User: The target is Sperm flagellar protein 1-like, from the obscura group.

Target sequence: MSRLTKLNDMEHLMLNHWLDTHDIKLDHHTRNQFRDALAIARVFEKIHPEVVDLHSYIPRTSVAMMIENWKIFNIRVLTKLNICISQTDMERLAVGAEGAIESLLYDLMVADYSLMMRFDSDKSFNHFDNVD

Starting binder: MTLKEEFEEYLKEPDEIVKKYKKKYKEAKKKGLSKEEAKRLEAELMKELYEAEGRFGKKFDAH

Folding the sequences together gives this model.
């Protein structure tokens, strides 16, 4: 069963607010780019460079290869954020299914706020606060 | 312009809410923060962000 569910109106407002603060456009052009996890990885790397290693990804154009990039993103990034997406979710993201990318971006927004709350700016970039 | 000033404040309000909860998180950590308390602080942060968004939505819809 897919974990990525359609956002309600308030969740969309929160997401749009967060996208505006990070200058992330979500239009028909970028939605097509965001079918490939590399595009999302690039966006999230700008916000949290300690979480994302862009060297793991090759740009993809076919749905099958986009799913491979989503598998990499799920394992390397989403697990660190306590986010889990299913094979069905990855397929929906790769085909650009309505609501899938918004739901994922919302989960990333929540993770961003949680990291910002936990991050101690007076210390180094070592940020394993959830592992004591 | 009032609308422009309100929109600029809208863009900054999440930062102020996060700053408040960063202080709360830091203080709780000094007192021996449990995993359950950390989850509660995260939920409270998200609730406040949600409520702030609702307030701005009502204001901007009225204009």
């Amino acid at each position: 069963m897919s974990r990525l569910t359609k956002l309600n109106d308030m969740e969309h407002l929160m997401l749009n607010h967060w996208l505006d603060t990070h200058d992330i456009k979500l239009d028909h052009h970028t939605r097509n780019q965001f079918r490939d996890a590399l595009a999302i990885a690039r966006v999230f790397e700008k916000i949290h460079p300690e979480v994302v290693d862009l060297h793991s990804y090759i740009p993809r154009t076919s749905v099958a290869m986009m799913i491979e990039n989503w598998k990499i993103f799920n394992i390397r990034v989403l697990t660190k954020l306590n986010i889990c997406i299913s094979q069905t979710d990855m397929e929906r993201l790769a085909v650009g299914a309505e609501g899938a990318i918004e739901s994922l971006l919302y989960d990333l927004m929540v993770a961003d706020y949680s990291l910002m709350m936990r991050f101690d700016s007076d210390k180094s970039f070592n940020h394993f606060d959830n592992v004591d | 312009m009032t609308l422009k000033e309100e929109f600029e404040e809208y863009l900054k309000e999440p930062d102020e809410i996060v700053k408040k909860y960063k202080k709360k998180y830091k203080e709780a950590k000094k007192k021996g923060l449990s995993k359950e308390e950390a989850k509660r602080l995260e939920a409270e942060l998200m609730k406040e962000l949600y409520e702030a968004e609702g307030r701005f939505g009502k204001k901007f819809d009225a204009h």

Every structure and outcome here is a computed prediction, with no measurements behind it.

Would Y25W/E53Q in the binder help or hurt the interaction with the target?

Reply: Hurt, by prediction, so the starting design remains the baseline. The binder's Trp25 lies against target Met117 and Arg118, as the tyrosine does. Its Gln53 still touches target Met14 and His17, but loses the glutamate's contacts with Met10 and Leu13. Both hydrogen bonds to target His17, from binder Glu53 and Tyr10, disappear, which may explain the setback in this pose.

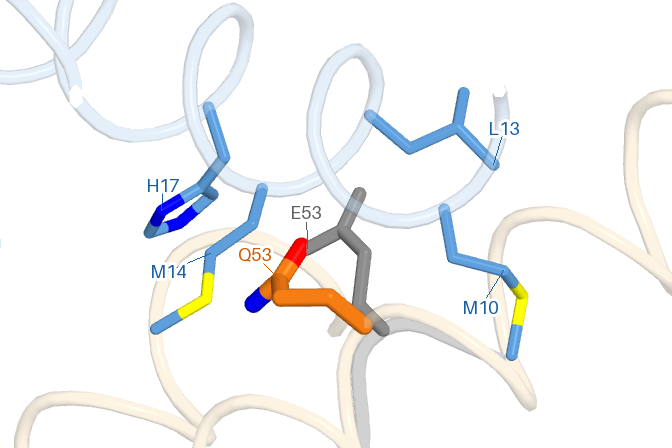
E53Q, with the old side chain in gray, the new one in orange, and target Met10, Leu13, Met14 and His17 in blue. These views use one predicted model apiece and draw its polar contacts as dashes; a bond that most other predictions lack is treated as absent in the text.

User: V18L/M46L: keep or toss, binding-wise?

Reply: Toss; predicted binding worsens. In the baseline, binder Val18 and Met46 both rest against target Tyr113. Neither leucine does, and binder Pro14 loses that ring too. The replacements are still hydrophobic, so shape seems to matter here as well as greasiness.

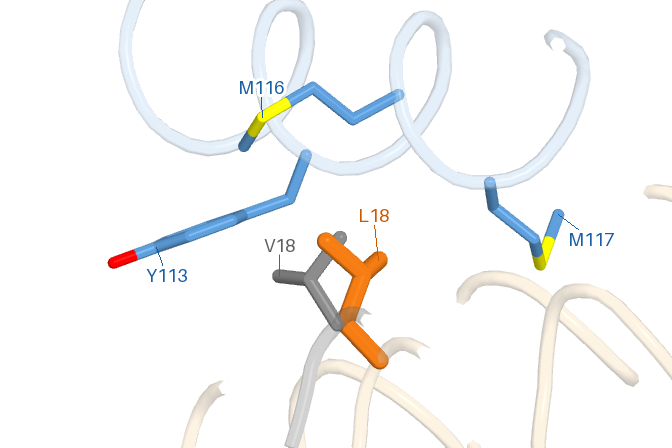
V18L beside target Tyr113, Met116 and Met117.

User: Is binding better after Y10L/L45A, or not?

Reply: Not. It's predicted to be far worse, with no reliable placement of the binder. Its Tyr10 normally contacts target His17, while its Leu45 meets target Tyr113 and Met117. Shrinking both plausibly removes support from both binder helices at once.

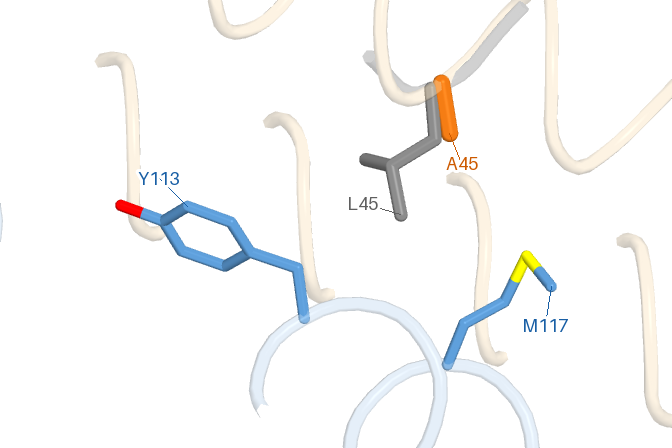
L45A laid onto the baseline pose, with target Tyr113 and Met117.

User: Does L45A/M46R confer improved recognition of the target?

Reply: No, modelled recognition worsens sharply, and no convincing complex emerges. Alanine gives up most of the bulk of binder Leu45, while arginine brings a charge to where binder Met46 meets target Val110 and Tyr113. Either could spoil this largely nonpolar patch.

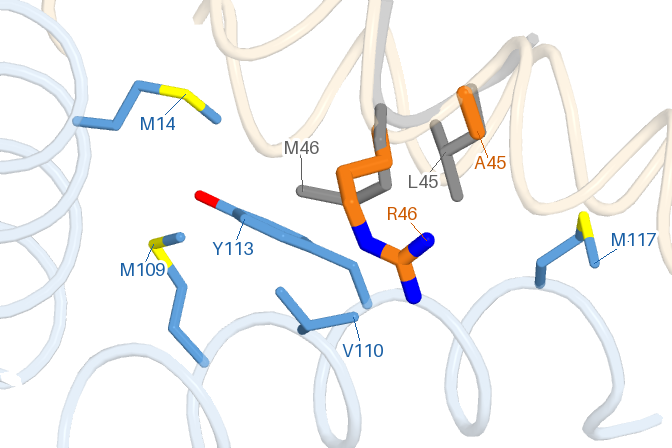
L45A/M46R laid onto the baseline pose, near target Val110, Tyr113 and Met117.

User: Rate E42G/R55E for its effect on binding.

Reply: Very harmful, most likely; the predictions cannot settle on a pose. Binder Glu42 hydrogen-bonds to target Ser114 and forms a salt bridge with target Arg118. Glycine has no side chain for either job and tends to loosen helices. Binder Arg55 makes no lasting target contact, so E42G is the likelier cause, though it isn't tested alone.

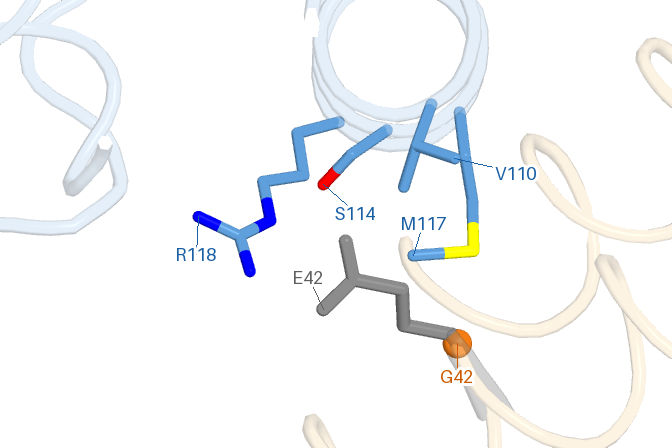
E42G laid onto the baseline pose, near target Ser114 and Arg118.

User: For the E42I/E53V mutant, which way does binding move, if at all?

Reply: Steeply downward in the predictions, leaving the bound arrangement uncertain. The binder's glutamates supply polar links to target Ser114, Arg118 and His17 that hydrocarbon side chains cannot make. Isoleucine and valine also branch close to the backbone, which may suit the second helix less well.

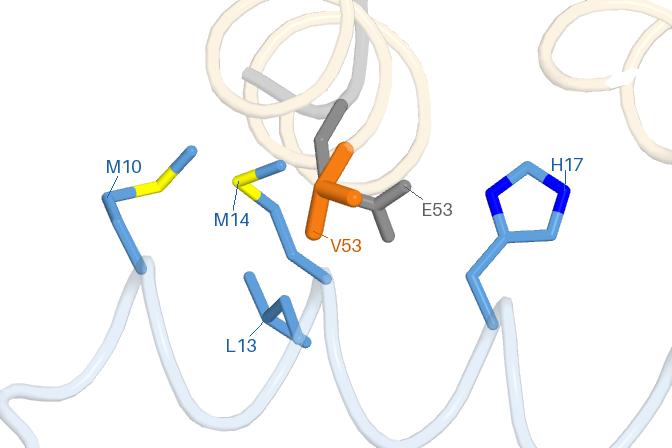
E53V laid onto the baseline pose, with target Met10, Leu13, Met14 and His17.

User: Would K22T/Y25F help or hurt the interaction?

Reply: Hurt badly, as computed, and no trustworthy pose remains. Binder Lys22 and Tyr25, on the first helix, both lean on target Met117, with the tyrosine also reaching target Arg118. Threonine is shorter than lysine and phenylalanine lacks the hydroxyl, but which loss matters more is unclear.

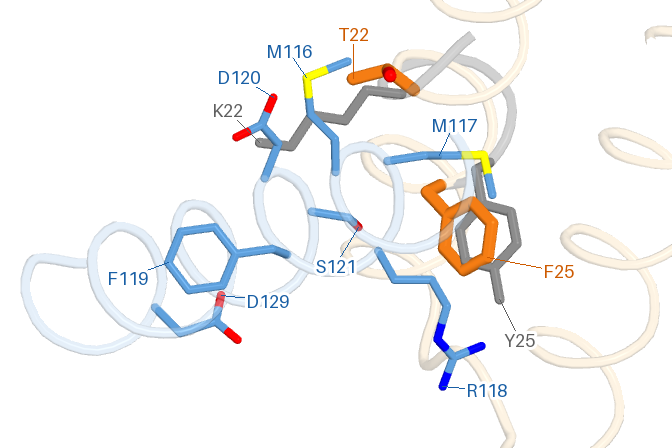
K22T/Y25F near target Met116, Met117, Arg118 and Asp120.

User: Y25W/E42D: keep or toss?

Reply: Keep; predicted binding improves greatly, and this mutant becomes the baseline. Binder Trp25 retains the contacts with target Met117 and Arg118. Binder Asp42 preserves the hydrogen bond to target Ser114 and the salt bridge to Arg118, though it no longer packs against the serine. Such similar contacts don't explain so large a gain. A broader ring and a shorter, less flexible acid may fit well together, but neither can take sole credit.

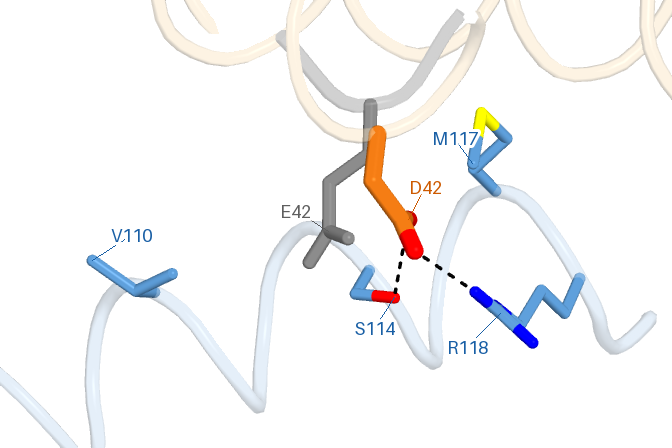
E42D with target Val110, Ser114, Met117 and Arg118.

User: Is binding better after Y10F/P14L/E53Q, or not?

Reply: Better, yes, by prediction, so all three join the baseline. The binder shifts on the target. Its Phe10 lies against target Met14 instead of His17, and its Phe7 gains contacts with target Leu13, Met14 and His17. Binder Gln53 hydrogen-bonds to target Tyr106 instead of His17, while staying against Met10 and Met14.

There are costs: binder Leu14 only grazes target Tyr113, and binder Val18, Leu41 and Leu45 each lose some packing. Replacing proline may steady the first helix. Since E53Q also appears in an earlier, poorer mutant, its value probably depends on its surroundings.

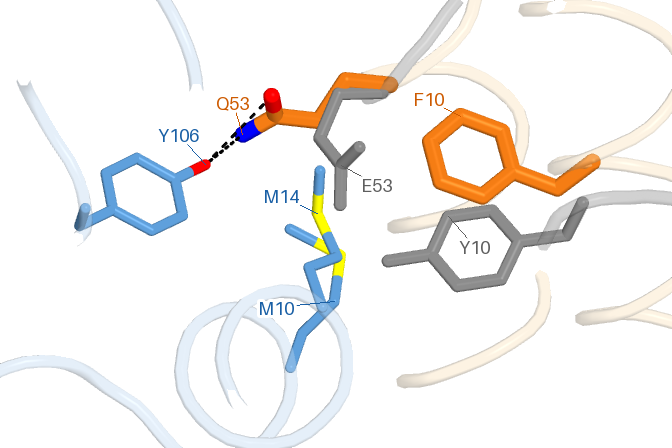
Y10F/E53Q with target Met10, Met14 and Tyr106, the old binder laid onto the new pose.

User: Does F7W/F60K improve recognition of the target?

Reply: No, computed recognition is much worse. Binder Trp7 keeps target Leu13 and His17 but loses Met14. Binder Phe60 spans target Asp9, Met10 and Leu13, whereas lysine reaches only Leu13, and binder Phe56 loses that leucine. The phenylalanines seem to cover this target helix better than a bulkier ring and a charged chain do.

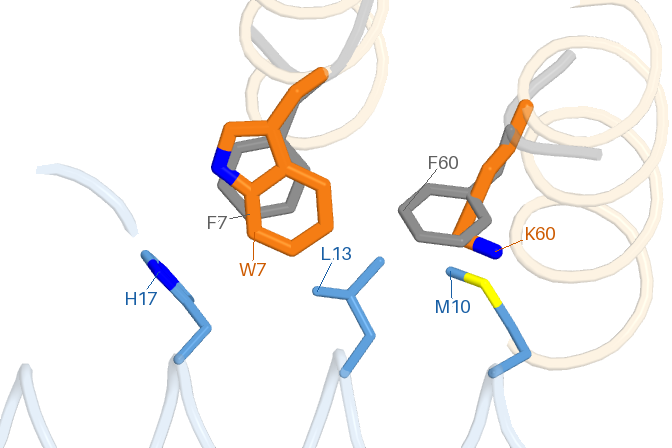
F7W/F60K with target Met10, Leu13 and His17, the old binder laid onto the new pose.

User: Rate E6D/K22R as a change to binding.

Reply: Neutral, most likely; the prediction is about the same, so the baseline stays. Neither acid at binder position 6 holds a target contact. Binder Arg22 keeps the lysine's contact with target Met117 and its salt bridge to Asp120, losing Met116 but adding a hydrogen bond to the backbone of target Phe119. Either positive side chain appears to serve.

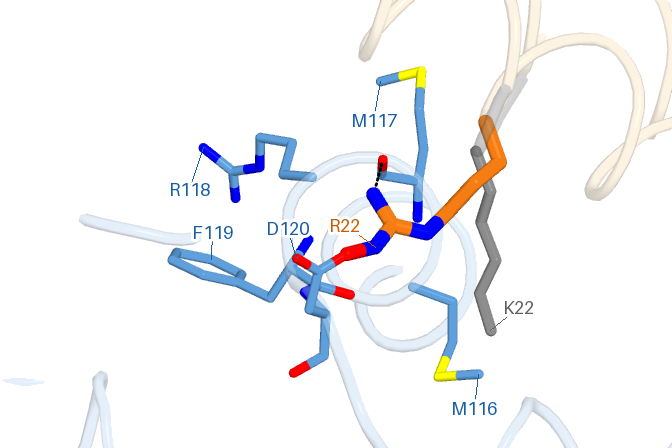
K22R beside target Met116, Met117, Phe119 and Asp120.

User: For F10Y/M46K/F60L, what is the direction of any change in binding?

Reply: Downward: predicted binding deteriorates greatly. Binder Tyr10 still meets target Met14, but binder Lys46 loses target Ser114 and places a charge beside nonpolar Val110. Binder Leu60 holds target Met10 while losing Asp9 and Leu13. New contacts from binder Leu14 and Asp15 to target Phe125 apparently cannot compensate.

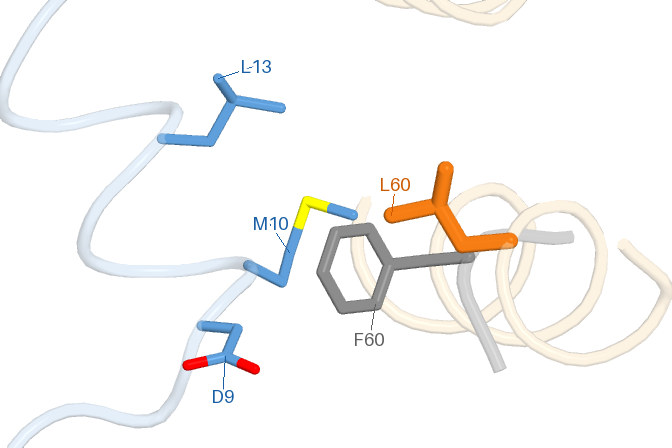
F60L with target Asp9, Met10 and Leu13.

User: Would F7K/L11T help or hurt?

Reply: It is expected to hurt severely, with no dependable docking arrangement. In the baseline, binder Phe7 covers target Leu13, Met14 and His17, and binder Leu11 also rests on that histidine. A charged chain and a small polar one probably make poor substitutes for this hydrophobic face.

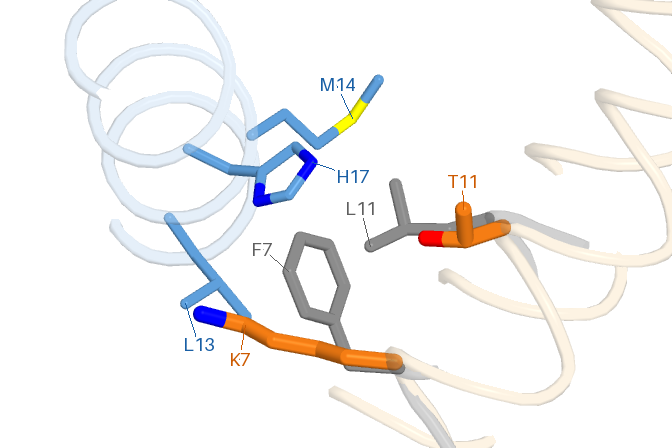
F7K/L11T laid onto the baseline pose, with target Leu13, Met14 and His17.

User: E6Y/L14M/W25R: keep or toss, binding-wise?

Reply: Toss; modelled binding is far worse and the pose is unresolved. Binder Glu6 and Leu14 have little contact to lose, so suspicion falls on W25R, without proof. It removes the ring lying against target Met117 and Arg118, and could set one positive charge beside another.

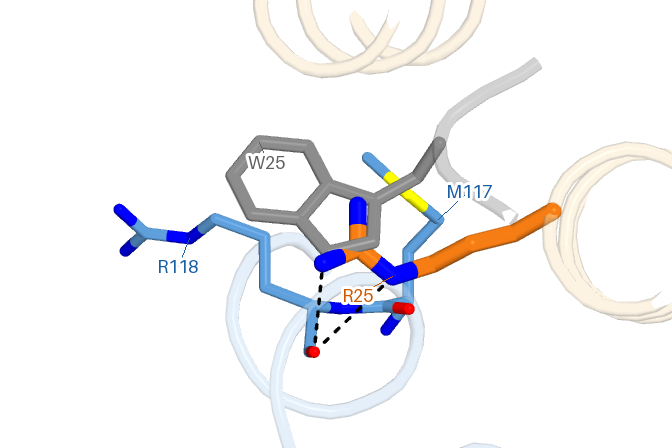
W25R beside target Met117 and Arg118.

User: Is binding better after L41V/F60R, or not?

Reply: Not. It's much worse in the predictions, which find no clear binding mode. Binder Leu41 only brushes target Met117, whereas binder Phe60 sits against target Asp9, Met10 and Leu13. Arginine could in principle pair with the aspartate, but losing the ring's nonpolar packing probably outweighs that.

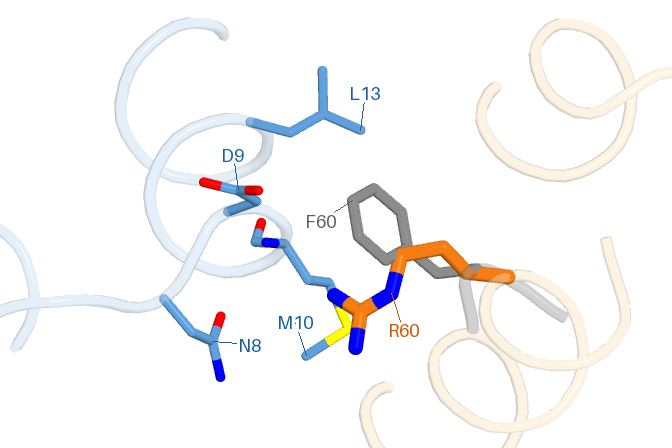
F60R laid onto the baseline pose, near target Asp9, Met10 and Leu13.

User: Does F10L/F60L confer better recognition?

Reply: No, predicted recognition worsens. Binder Leu10 scarcely reaches target Met14, and binder Leu60 loses target Leu13. Binder Gln53 also comes away from target Met14, although binder Leu14 gains that contact. Leucine keeps the hydrophobic character but seems to lack the rings' reach and breadth.

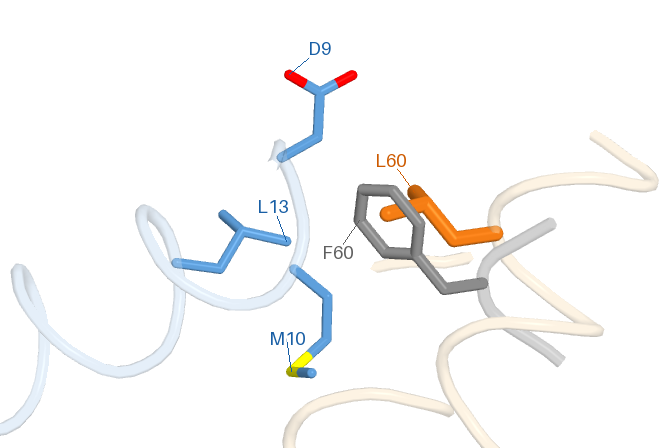
F60L beside target Asp9, Met10 and Leu13.

User: Rate W25Y/Q53E for its effect on binding.

Reply: Strongly harmful, most likely, going by the predictions. Both mutations restore starting residues. Binder Tyr25 keeps the tryptophan's partners, with a smaller ring. Binder Glu53 still hydrogen-bonds to target Tyr106, but in this pose its charge lies close to target Glu11. Repulsion there and reduced ring surface could both contribute.

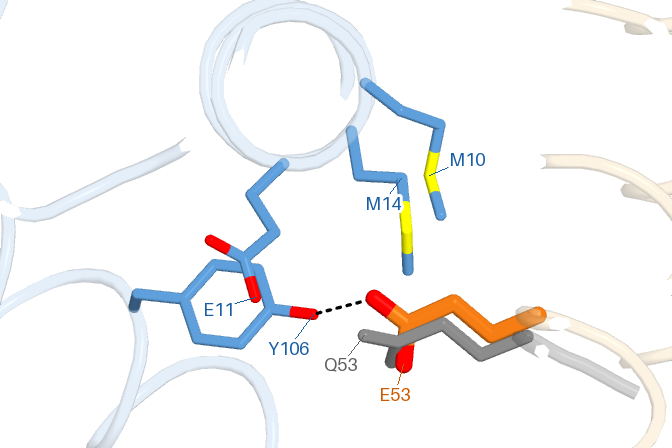
Q53E with target Met10, Glu11, Met14 and Tyr106.

User: For L11N/V18K, indicate the direction of any change in binding.

Reply: Downward: computed binding falls a long way. Binder position 11 still touches target His17, and position 18 still touches target Tyr113, so the contacts alone don't explain it. One possibility is the cost of stripping water from an amide and a charge that gain no polar partner.

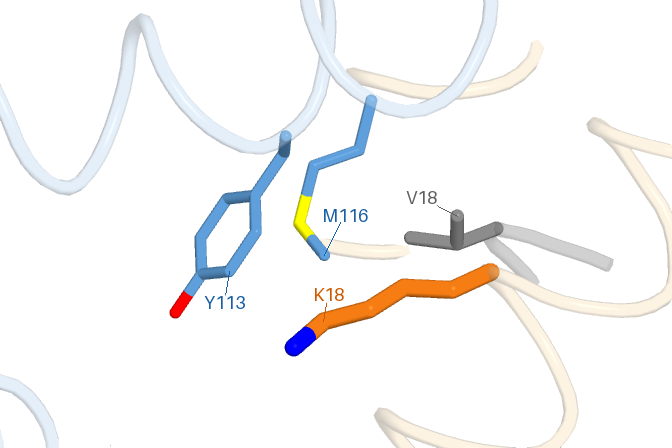
V18K near target Tyr113 and Met116.

User: Would L11A/K26Y help or hurt the interaction?

Reply: Hurt, by a wide predicted margin. Binder Ala11 still meets target His17 but offers less surface than leucine. Binder Lys26 forms a salt bridge with target Asp120, whereas tyrosine finds no stable partner. Both losses plausibly count.

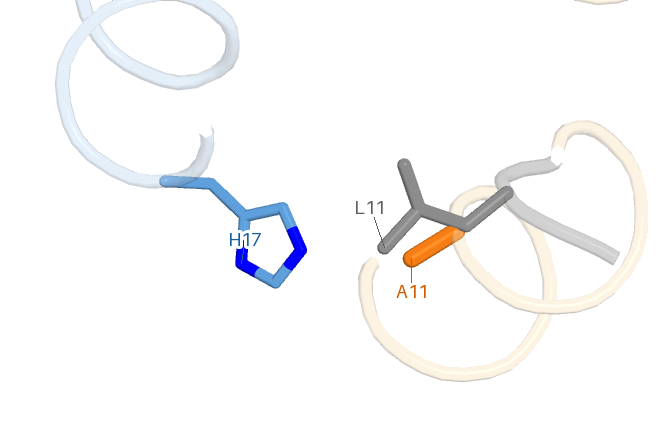
L11A beside target His17.

User: Which design comes out best overall?

Reply: The baseline carrying Y10F/P14L/Y25W/E42D/E53Q. It is predicted to bind far better than the start, and its interface is modelled with confidence.

Its sequence: MTLKEEFEEFLKELDEIVKKYKKKWKEAKKKGLSKEEAKRLDAELMKELYEAQGRFGKKFDAH

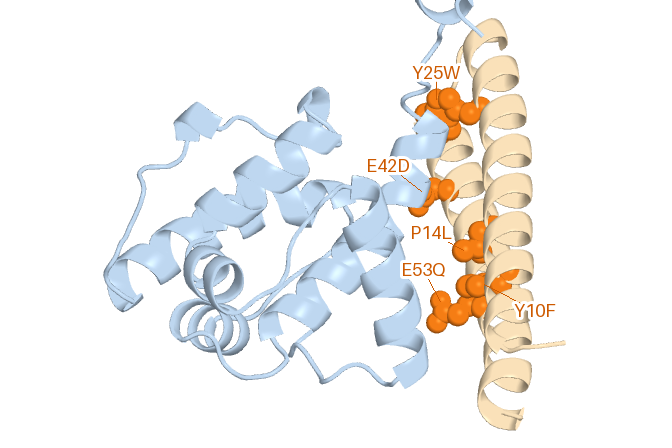
The whole final complex, with the target in pale blue, the binder in pale orange and the side chains changed by Y10F/P14L/Y25W/E42D/E53Q as orange spheres.

User: What does this target want from a binder?

Reply: The predictions favor a broad hydrophobic face across both binder helices, supported by well-placed polar groups. Because the mutations come in combinations, individual preferences are inferences.

The target helix bearing Met10, Leu13, Met14 and His17 is best covered by binder phenylalanines at 7, 10, 56 and 60, together with Leu11. In that pose, neutral Gln53 on the binder can hydrogen-bond to target Tyr106 without repelling target Glu11.

Around target Val110, Tyr113 and Met117, the favored design uses the nonpolar binder residues Val18, Leu45, Met46 and Leu49, plus the rings of Tyr21 and Trp25. Nearby, it offers an acid, Asp42, to target Ser114 and Arg118, and positive charges at binder positions 22 and 26 to target Asp120, with lysine or arginine serving at 22.

The predictions disfavor putting charged or small polar residues into the hydrophobic face, shrinking its rings and leucines, and removing the salt bridges. Even swaps that stay hydrophobic, such as leucine at binder positions 18 and 46 or at 10 and 60, are expected to weaken binding when they fit the target's shape less well.